The target is the UPF0235 protein ENL64_08890 from Anaerolineae bacterium.

Target sequence: MKTLNWVGEDAFPVWVKPRAGRDQVIGLREGALHVALKSPPVEGRANEALLRFLAEVLEVRPGQVALVSGERSRHKVVRISGLAPEELRRRLEAVLRQVGGGEERHV

Starting antibody, heavy and light variable domains: VH: QVQLVESGGGVVQPGRSLRLSCAASGFTFDDYSMHWVRQTTGKGLEWVAIISWGGSVQYYADSVKGRLTISRDNSKNTLYLQMNSLRVEDTALYYCARQGFDESYELIGLDIWGQGTMVTVSS VL: DIQMTQSPSTLSASVGDRVTITCRASQSIGDYLAWYQQKPGKAPNLLIYKASSLHSGVPSRFSGSGSGTEFTLTISSLQPDDFATYYCQQRYFGRTFGQGTRVEIK

Predicted structure:
């Protein structure tokens, strides 16, 4: 079973697929959360779109999601503040179960 | 005062469509994820759907997937439920509800509810 | 899906009684359980979240306990305002309500 390669208790790697048809969590890829975004891969705009999308996915405020590294790369590290580590892990597991169950977002 | 008010319910035949609305006031609407929950008269509660505070993420109960669509317009402080291909078993009082959280951003359940709007699906 | 089963379905009690309602999950849900109260003709009100945390404004005679698969809502001394239907809800995976427990006056 693939697992997320946590960085400490509150950060994790993210792989970004830009120019997708919709924003969504695709699953895990090589220990990173695999995320599709509609945004073009234009530097700051793609990063802002990622951080806001992850805030919505994890049900936190936008200010609780920060980019730690990978500003100009599809391979990023993101930190979530303001959640207990166990709660952050539960929320991510719930998101991944939705993807593994074949459920898709509706727009 | 914090308030949610549902509207758009009515009596329709099976296979038809309805659109429910929920008007929010007294709080910053786009800070909160929102839910639809339904209740059959004299029976239990059933969760229907959630939409994230920004509108990018939606989840549905299996019983309504593909037929009901949750959406929101944050500029109008309004939540919607588009109901297509309605069935008799969709007959219920439909509530909108706000996802609460505490000062530590822990989820505390559905802390504000509307009064509900009745949907009756019958031949 | 995670099924939530409440017992009893109906409970008759007198003012002043200690009332206990139970909720059982079909699999472990940790402490991801909430309790709601609903009076006739009204929307539900949140009572308890995270199994045992009292929501703001809820009287201290209400308490919740349990984790994993077994949960209890207790009213230490039933008041006239407490005759209502009570629902548990899990949010560990999905969101599922119990079928409700109606507390009636004896």
């Amino acid at each position: 079973m693939k697992t997320l390669n946590w960085v400490g208790e509150d950060a994790f790697p993210v792989w970004v697929k830009p120019r997708a048809g919709r924003d969504q969590v695709i699953g895990l890829r090589e220990g990173a959360l695999h995320v599709a975004l509609k945004s073009p891969p234009v530097e700051g705009r793609a990063n802002e779109a990622l951080l806001r999308f992850l805030a919505e996915v994890l049900e936190v405020r936008p200010g609780q999601v920060a980019l730690v590294s990978g500003e100009r790369s599809r391979h990023k590290v993101v930190r979530i503040s303001g959640l207990a580590p166990e709660e952050l892990r539960r929320r991510l597991e719930a998101v991944l179960r939705q993807v593994g169950g074949g459920e898709e977002r509706h727009v | 005062q914090v308030q949610l008010v549902e509207s758009g319910g009515g009596v329709v035949q099976p296979g038809r469509s309805l659109r429910l609305s929920c008007a929010a006031s007294g709080f910053t609407f786009d800070d909160y994820s929102m839910h639809w929950v339904r209740q059959t008269t004299g029976k239990g509660l059933e969760w229907v759907a959630i939409i994230s505070w920004g509108g990018s993420v939606q989840y549905y109960a299996d019983s309504v997937k593909g037929r009901l669509t949750i959406s929101r317009d944050n500029s109008k402080n309004t939540l919607y439920l588009q109901m297509n291909s309605l069935r008799v078993e969709d007959t219920a009082l439909y509530y909108c509800a706000r996802q609460g959280f505490d000062e530590s951003y822990e989820l505390i359940g559905l802390d504000i509810w509307g009064q509900g709007t009745m949907v009756t699906v019958s031949s | 899906d995670i099924q939530m089963t409440q017992s009893p379905s109906t409970l008759s009690a007198s003012v002043g009684d200690r009332v206990t309602i139970t909720c059982r999950a079909s699999q472990s849900i940790g402490d991801y359980l909430a309790w709601y109260q609903q009076k006739p003709g009204k929307a539900p009100n949140l009572l308890i979240y995270k199994a045992s945390s009292l929501h703001s404004g809820v009287p201290s005679r209400f308490s919740g306990s349990g984790s994993g698969t077994e949960f209890t809502l207790t009213i230490s001394s039933l008041q006239p305002d407490d005759f209502a239907t009570y629902y548990c809800q899990q949010r560990y995976f999905g969101r599922t309500f119990g079928q409700g427990t109606r507390v009636e006056i004896k």

Structures and binding effects here are all computed, not measured, so read every verdict as a prediction. Residues are numbered sequentially along each chain shown. The starting antibody is the first template, and a mutant replaces it only when predicted to bind better.

Give a verdict on the heavy-chain double mutant S33R plus S56E: tighter, looser, or the same binding as the template?

Prediction: much looser, so the template stays. In the template, heavy S56 hydrogen-bonds to target E56 through both its backbone and its side chain, while heavy S33 only grazes target E59. The model cannot place the mutant reliably, so its new contacts are unknown. A likely problem is S56E, which sets a negative side chain against the negative target E56, though the pair is not separated.

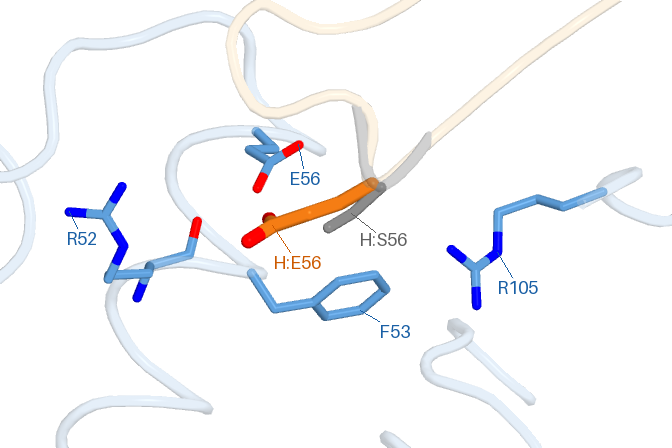
Heavy S56E laid onto the earlier design's pose, with the old side chain gray, the new one orange and target residues R52, F53, E56 and R105 blue. Throughout, dashed lines are the polar contacts of just the one model drawn; the text follows the consensus of the predictions, so the two can differ.

Does combining heavy V57D with heavy Y105F disrupt the antibody's association with the target?

Prediction: yes, association is badly disrupted, and the template is kept. Heavy V57 rests against target F53, E56 and V57. Heavy Y105 hydrogen-bonds to target R61, packs against R61 and Q64, and makes a backbone hydrogen bond to R91. The mutant has no trustworthy pose. Plausibly V57D hurts, because it puts a negative charge where a greasy side chain met F53, V57 and the acidic E56. What Y105F contributes cannot be told from this pair.

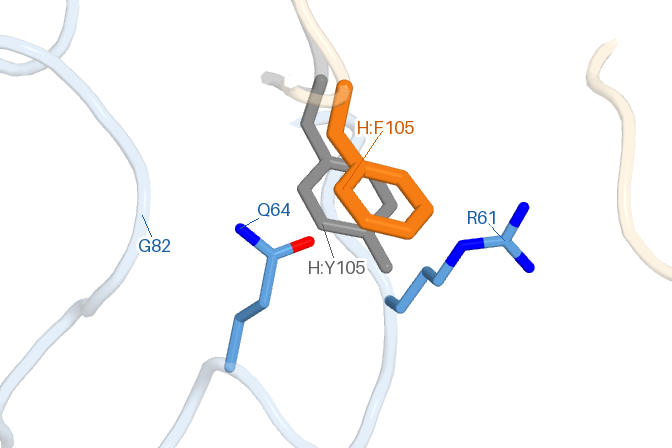
Heavy Y105F laid onto the earlier design's pose, with target residues R61, Q64 and G82.

Good or bad for binding: heavy S33E together with heavy S56G?

Prediction: bad, by a wide margin; the template is unchanged. Heavy S33 again starts with only a slight touch on target E59, and heavy S56 with its two kinds of hydrogen bond to target E56. No dependable pose emerges for the mutant. Glycine has no side chain to hydrogen-bond with E56, and S33E brings a negative charge near the negative E59. Either could contribute, and the pair does not say which.

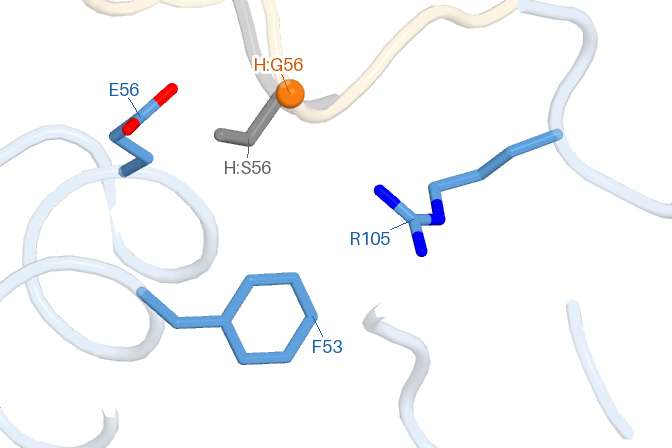
Heavy S56G laid onto the earlier design's pose, with target residues F53, E56 and R105.

Are heavy S56N and light Y92W tolerated together without loss of affinity?

Prediction: yes, tolerated, with affinity about unchanged; the template stays. Heavy N56 keeps both the backbone and the side-chain hydrogen bonds to target E56 and adds packing against it. Light W92 packs against target R90, as Y92 does. Elsewhere, heavy Y105 loses its hydrogen bond to target R61. Both substitutions probably pass because asparagine is still polar and uncharged, and tryptophan is still aromatic.

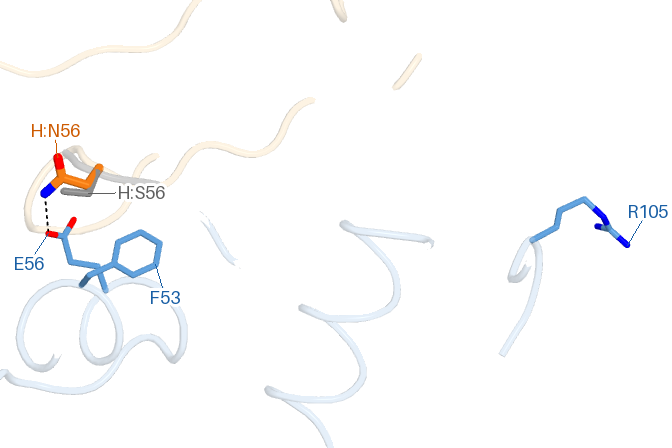
Heavy S56N, with target residues F53, E56 and R105.

Give a verdict on heavy Y59S with light Y32F: tighter, looser, or the same?

Prediction: much looser, and the template holds. Heavy Y59 packs against target Q98. Light Y32 hydrogen-bonds to target E87 and R90 and packs on both. The mutant's pose is too uncertain to read. By inference, Y59S gives up most of the surface that covered Q98, while Y32F removes the hydroxyl needed for side-chain hydrogen bonds. The shares of blame stay unknown.

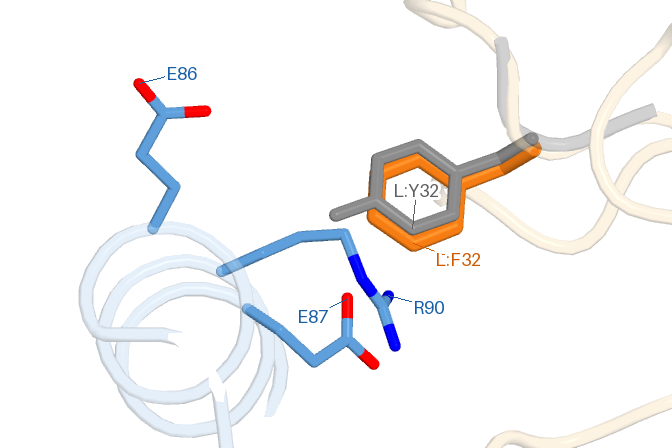
Light Y32F laid onto the earlier design's pose, with target residues E86, E87 and R90.

Does heavy Y105F, now paired with light F93K, disrupt association with the target?

Prediction: yes, severely, and the template is retained. Heavy Y105 begins with its contacts to target R61, Q64 and R91, and light F93 packs against target R97. Once more the model offers no reliable placement. F93K probably matters, since it points a positive charge toward the positive R97. Y105F has now appeared in two poor mutants, but never alone.

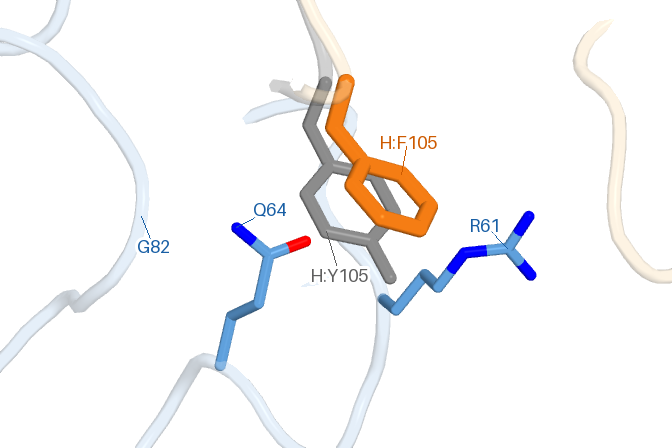
Heavy Y105F laid onto the earlier design's pose, with target residues R61, Q64 and G82.

Good or bad for binding: heavy W53Y, as a single substitution?

Prediction: good, and this mutant becomes the new template. Heavy W53 packs on target R52, A55, E56 and P62 and hydrogen-bonds to the backbone of V60. Y53 keeps that hydrogen bond and the packing on E56, but drops the other three contacts. Heavy D31 gains a backbone hydrogen bond to target R61, while heavy Y105 loses its hydrogen bond to the same residue. This tally does not clearly explain the gain; it shows only that the smaller aromatic ring suffices here.

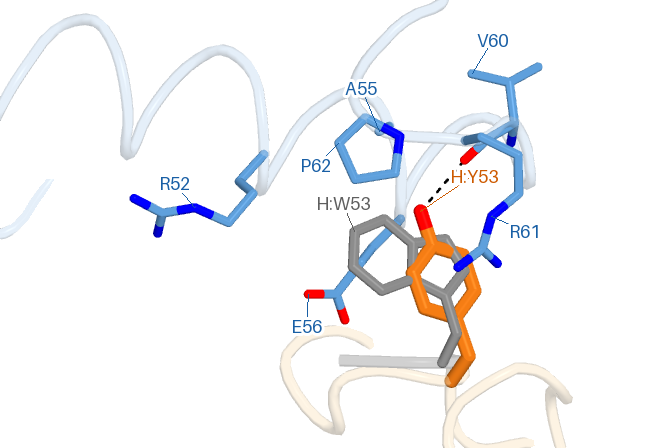
Heavy W53Y, with target residues R52, A55, E56, V60, R61 and P62.

Are heavy Q99R and light Y32E tolerated in this new template without loss of affinity?

Prediction: yes, and affinity even improves, so both substitutions carry forward. Heavy Q99 hardly meets target E59, whereas R99 forms a salt bridge with it. Light Y32 hydrogen-bonds to target E87 and packs on E87 and R90; E32 instead forms a salt bridge with R90. The pose shifts as well: heavy Y53 now packs on target E59 and V60, and heavy Y105 hydrogen-bonds to Q64, while heavy D31 loses its backbone hydrogen bond to R61. Two new pairs of opposite charges are the likely reason, though their shares cannot be divided.

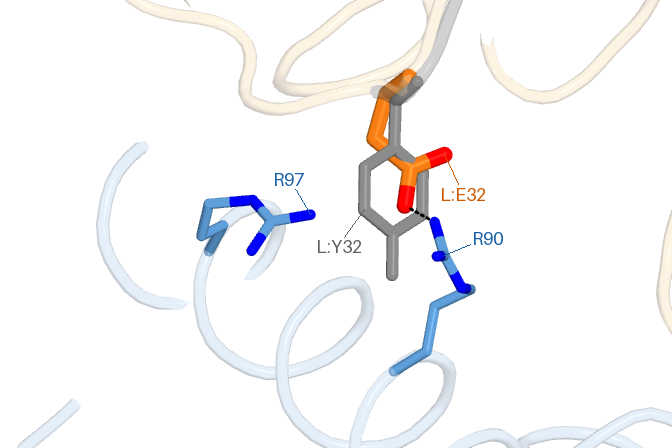
Light Y32E, with the old binder laid onto the new pose and target residues R90 and R97.

Give a verdict on heavy D31F with heavy Y59F: tighter, looser, or the same?

Prediction: much looser; the template remains. Heavy D31 makes a salt bridge with target R61, and heavy Y59 packs against target Q98. The mutant's pose cannot be trusted. Phenylalanine has no charge to pair with R61, which probably makes D31F costly. Y59F keeps the aromatic ring and loses only the hydroxyl, so its effect is harder to guess.

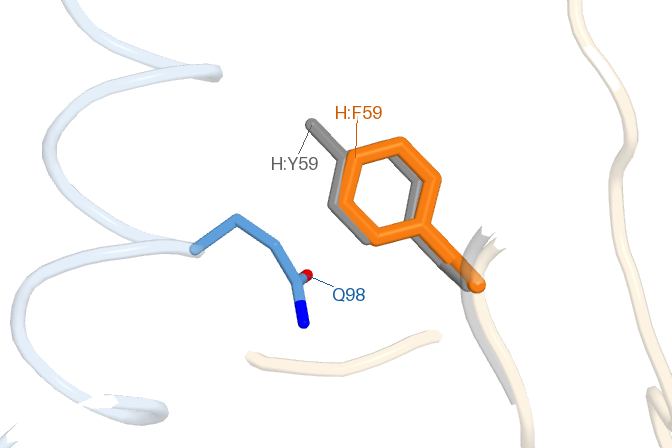
Heavy Y59F laid onto the earlier design's pose, with target residue Q98.

Does light Y92L, on its own, disrupt association with the target?

Prediction: yes, strongly, and the template is kept. In the current template, light Y92 packs on target R97 and makes a backbone hydrogen bond to it. L92 packs on target R90 instead, and the whole pose shifts. Heavy D31 loses its salt bridge with R61, and heavy Y53 loses packing on A55 and E59. Light R91 gains a salt bridge with target E87, but light E32 now sits near that same negative residue. An aromatic side chain seems to suit position 92 better than a merely greasy one.

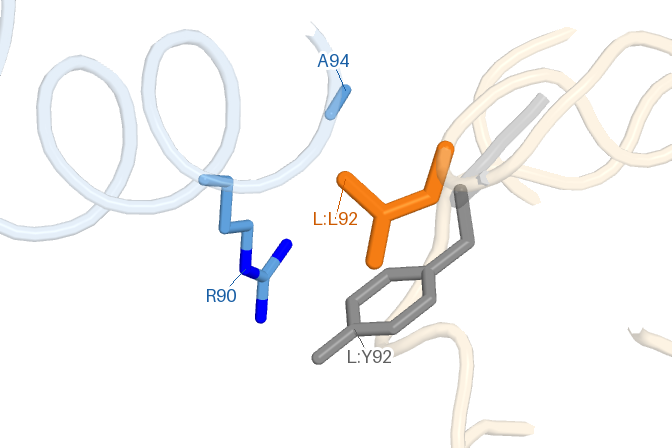
Light Y92L, with the old binder laid onto the new pose and target residues R90 and A94.

Good or bad for binding: heavy G55R plus heavy Y59V?

Prediction: bad, and heavily so; the template is unchanged. Heavy G55 gives a backbone hydrogen bond to target E56, and heavy Y59 packs on target Q98. The model finds no dependable pose for the mutant. Arginine's charge could in principle suit E56, so charge alone does not account for the result; its bulk, where glycine has no side chain, may be the difficulty. Y59V also removes an aromatic ring, and the two effects are not isolated.

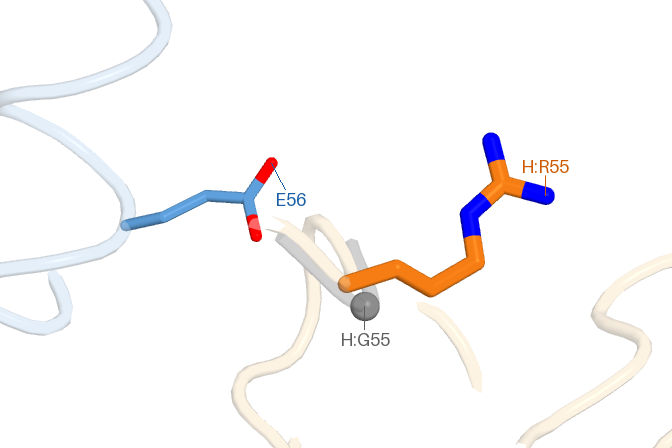
Heavy G55R laid onto the earlier design's pose, with target residue E56.

Is heavy L107N tolerated without loss of affinity?

Prediction: no, much affinity is lost, and the template stands. Heavy L107 packs on target E59 and R91 and makes a backbone hydrogen bond to E87. N107 has no reliable pose, so the fate of these contacts is unclear. As the only substitution, it does carry the result. The probable reason is that a polar side chain replaces a greasy one that was packed against the target.

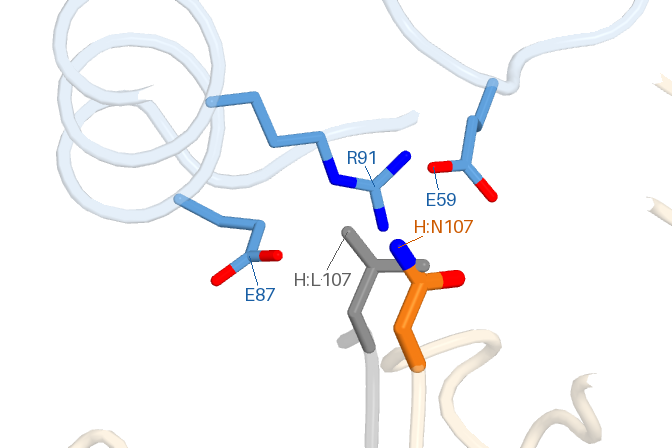
Heavy L107N, with target residues E59, E87 and R91.

Give a verdict on heavy S56N with heavy R99Q: tighter, looser, or the same?

Prediction: much looser, so the template stays. Heavy N56 keeps the hydrogen bonds to target E56 and adds packing, much as it does in the earlier, neutral pairing. Heavy Q99, however, has no steady contact, and the salt bridge between R99 and target E59 is gone. Heavy Y105 also loses its hydrogen bond to Q64 and its packing on L83, though it gains packing on R61. The lost salt bridge is the likelier cause, but the substitutions are not tested separately here.

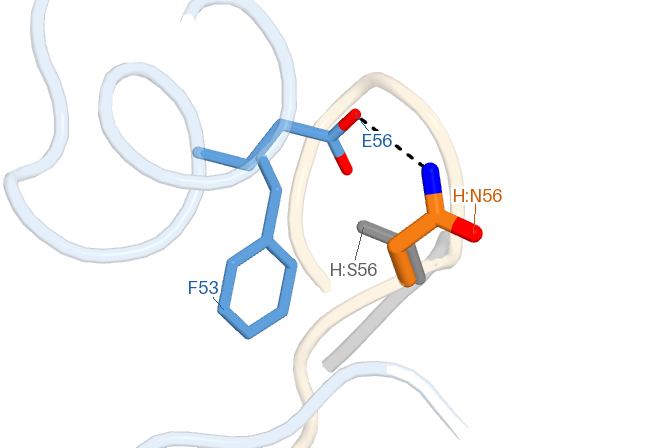
Heavy S56N, with target residues F53 and E56.

Does the small trim heavy L107V disrupt association with the target?

Prediction: yes, greatly, and the template is retained. V107 keeps the backbone hydrogen bond to target E87 but loses the packing that L107 has on E59 and R91. Heavy Y105 also loses its hydrogen bond to Q64. Valine is still greasy but smaller, so the reach of leucine appears to matter, not just its greasiness.

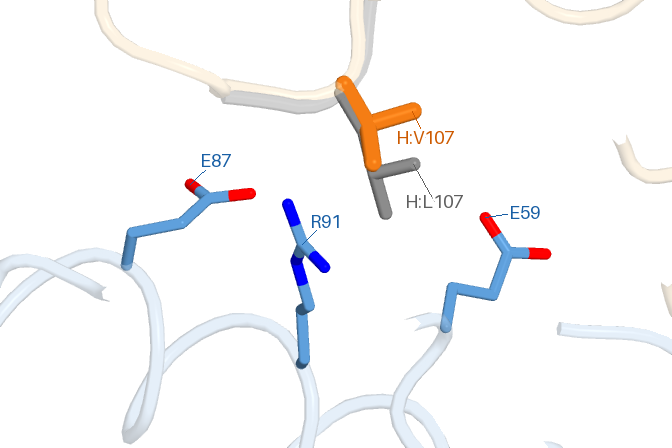
Heavy L107V, with target residues E59, E87 and R91.

Good or bad for binding: heavy S52D combined with heavy L107Y?

Prediction: bad, again by a large margin; the template does not change. Heavy S52 hydrogen-bonds to target E56, and L107 has the packing and backbone contacts already described. The mutant has no pose worth reading. S52D probably suffers from placing a negative charge beside the negative E56. Whether the larger, aromatic Y107 also does harm cannot be separated.

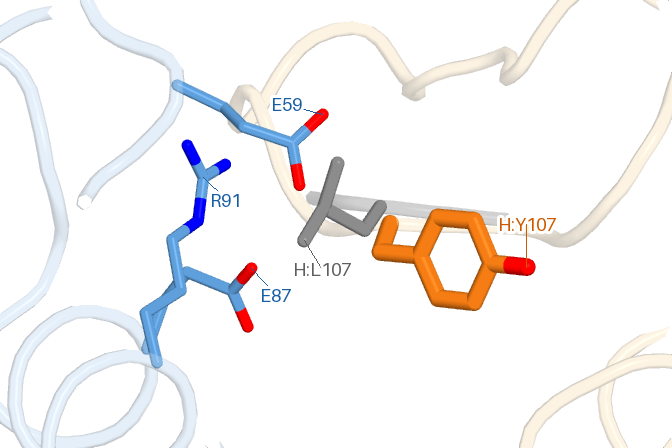
Heavy L107Y laid onto the earlier design's pose, with target residues E59, E87 and R91.

Are heavy S56R and heavy E106T tolerated together without loss of affinity?

Prediction: yes, and affinity even improves, so this mutant becomes the template. Heavy R56 keeps the backbone hydrogen bond to target E56, forms a salt bridge with it, and packs on E56 and R52, despite sitting near R52's like charge. Heavy E106 lies close to the equally negative target E87; T106 still packs there without the repulsion. Better charge matching at both places is a reasonable explanation, with the credit shared.

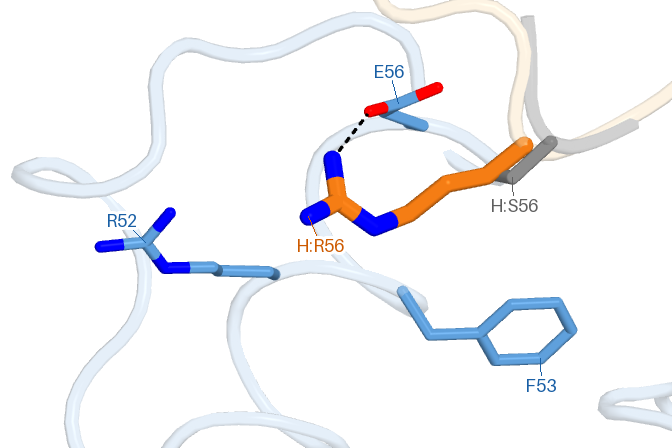
Heavy S56R, with target residues R52, F53 and E56.

Give a verdict on heavy G54H alone: tighter, looser, or the same?

Prediction: looser, and the template stays. H54 keeps the backbone hydrogen bond to target E56 and even adds packing against it. The listed contacts therefore do not explain the loss. Glycine is simply the better choice of the two in this model.

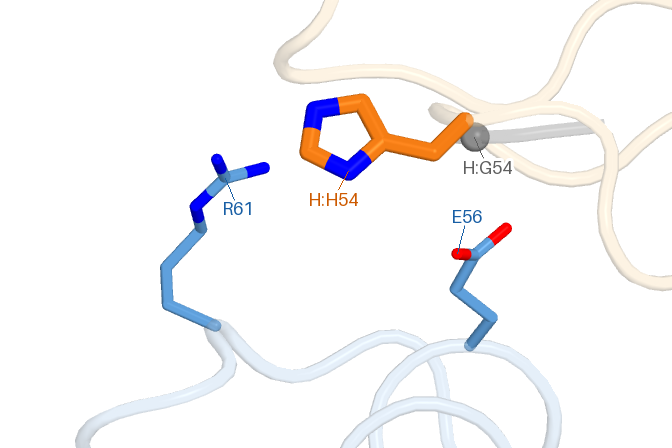
Heavy G54H, with target residues E56 and R61.

The overall best is the template that carries heavy W53Y, S56R, Q99R and E106T with light Y32E. It is predicted to bind far better than the starting antibody.

Final antibody, heavy and light variable domains: VH: QVQLVESGGGVVQPGRSLRLSCAASGFTFDDYSMHWVRQTTGKGLEWVAIISYGGRVQYYADSVKGRLTISRDNSKNTLYLQMNSLRVEDTALYYCARRGFDESYTLIGLDIWGQGTMVTVSS VL: DIQMTQSPSTLSASVGDRVTITCRASQSIGDELAWYQQKPGKAPNLLIYKASSLHSGVPSRFSGSGSGTEFTLTISSLQPDDFATYYCQQRYFGRTFGQGTRVEIK

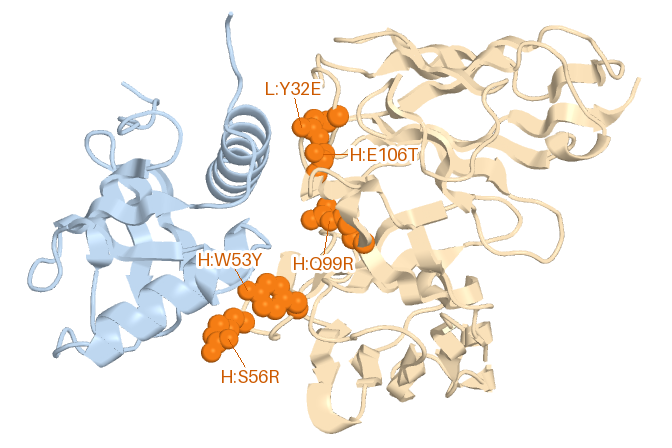
The whole final complex, with the target pale blue, the binder pale orange, and the side chains that differ from the start shown as orange spheres.

So what does this target want from a binder? Above all, the predictions favor matching its charges. Target E56 and E59 call for positive or hydrogen-bonding partners: in the final model heavy R56 and R99 form salt bridges with them, and heavy S52 hydrogen-bonds to E56. Acidic substitutions at heavy 33, 52 and 56 appear only in much weaker pairs, which fits repulsion without proving it. Target R61 and R90 want negative partners, supplied by heavy D31 for the first and by light D31 and E32 for the second. Near target E87, an uncharged heavy T106 looks preferable to glutamate, though it was tested only alongside S56R.

The rest is a matter of shape and surface. Heavy L107 has the firmest lesson: asparagine and valine each fail alone, so the predictions favor a greasy side chain of leucine's size. Light 92 favors an aromatic residue, since leucine alone is much worse and tryptophan passes in a neutral pair. Heavy 53 works better with tyrosine than with tryptophan. Heavy Y59 and Y105 are best left alone for now, because every mutant changing them does badly, although always with a second substitution. Heavy G54 and G55 offer backbone hydrogen bonds to E56; keeping glycine is favored at 54, and more tentatively at 55. What to avoid, then, is like charge facing like charge, lost packing at heavy 107, and side chains added to that glycine pair.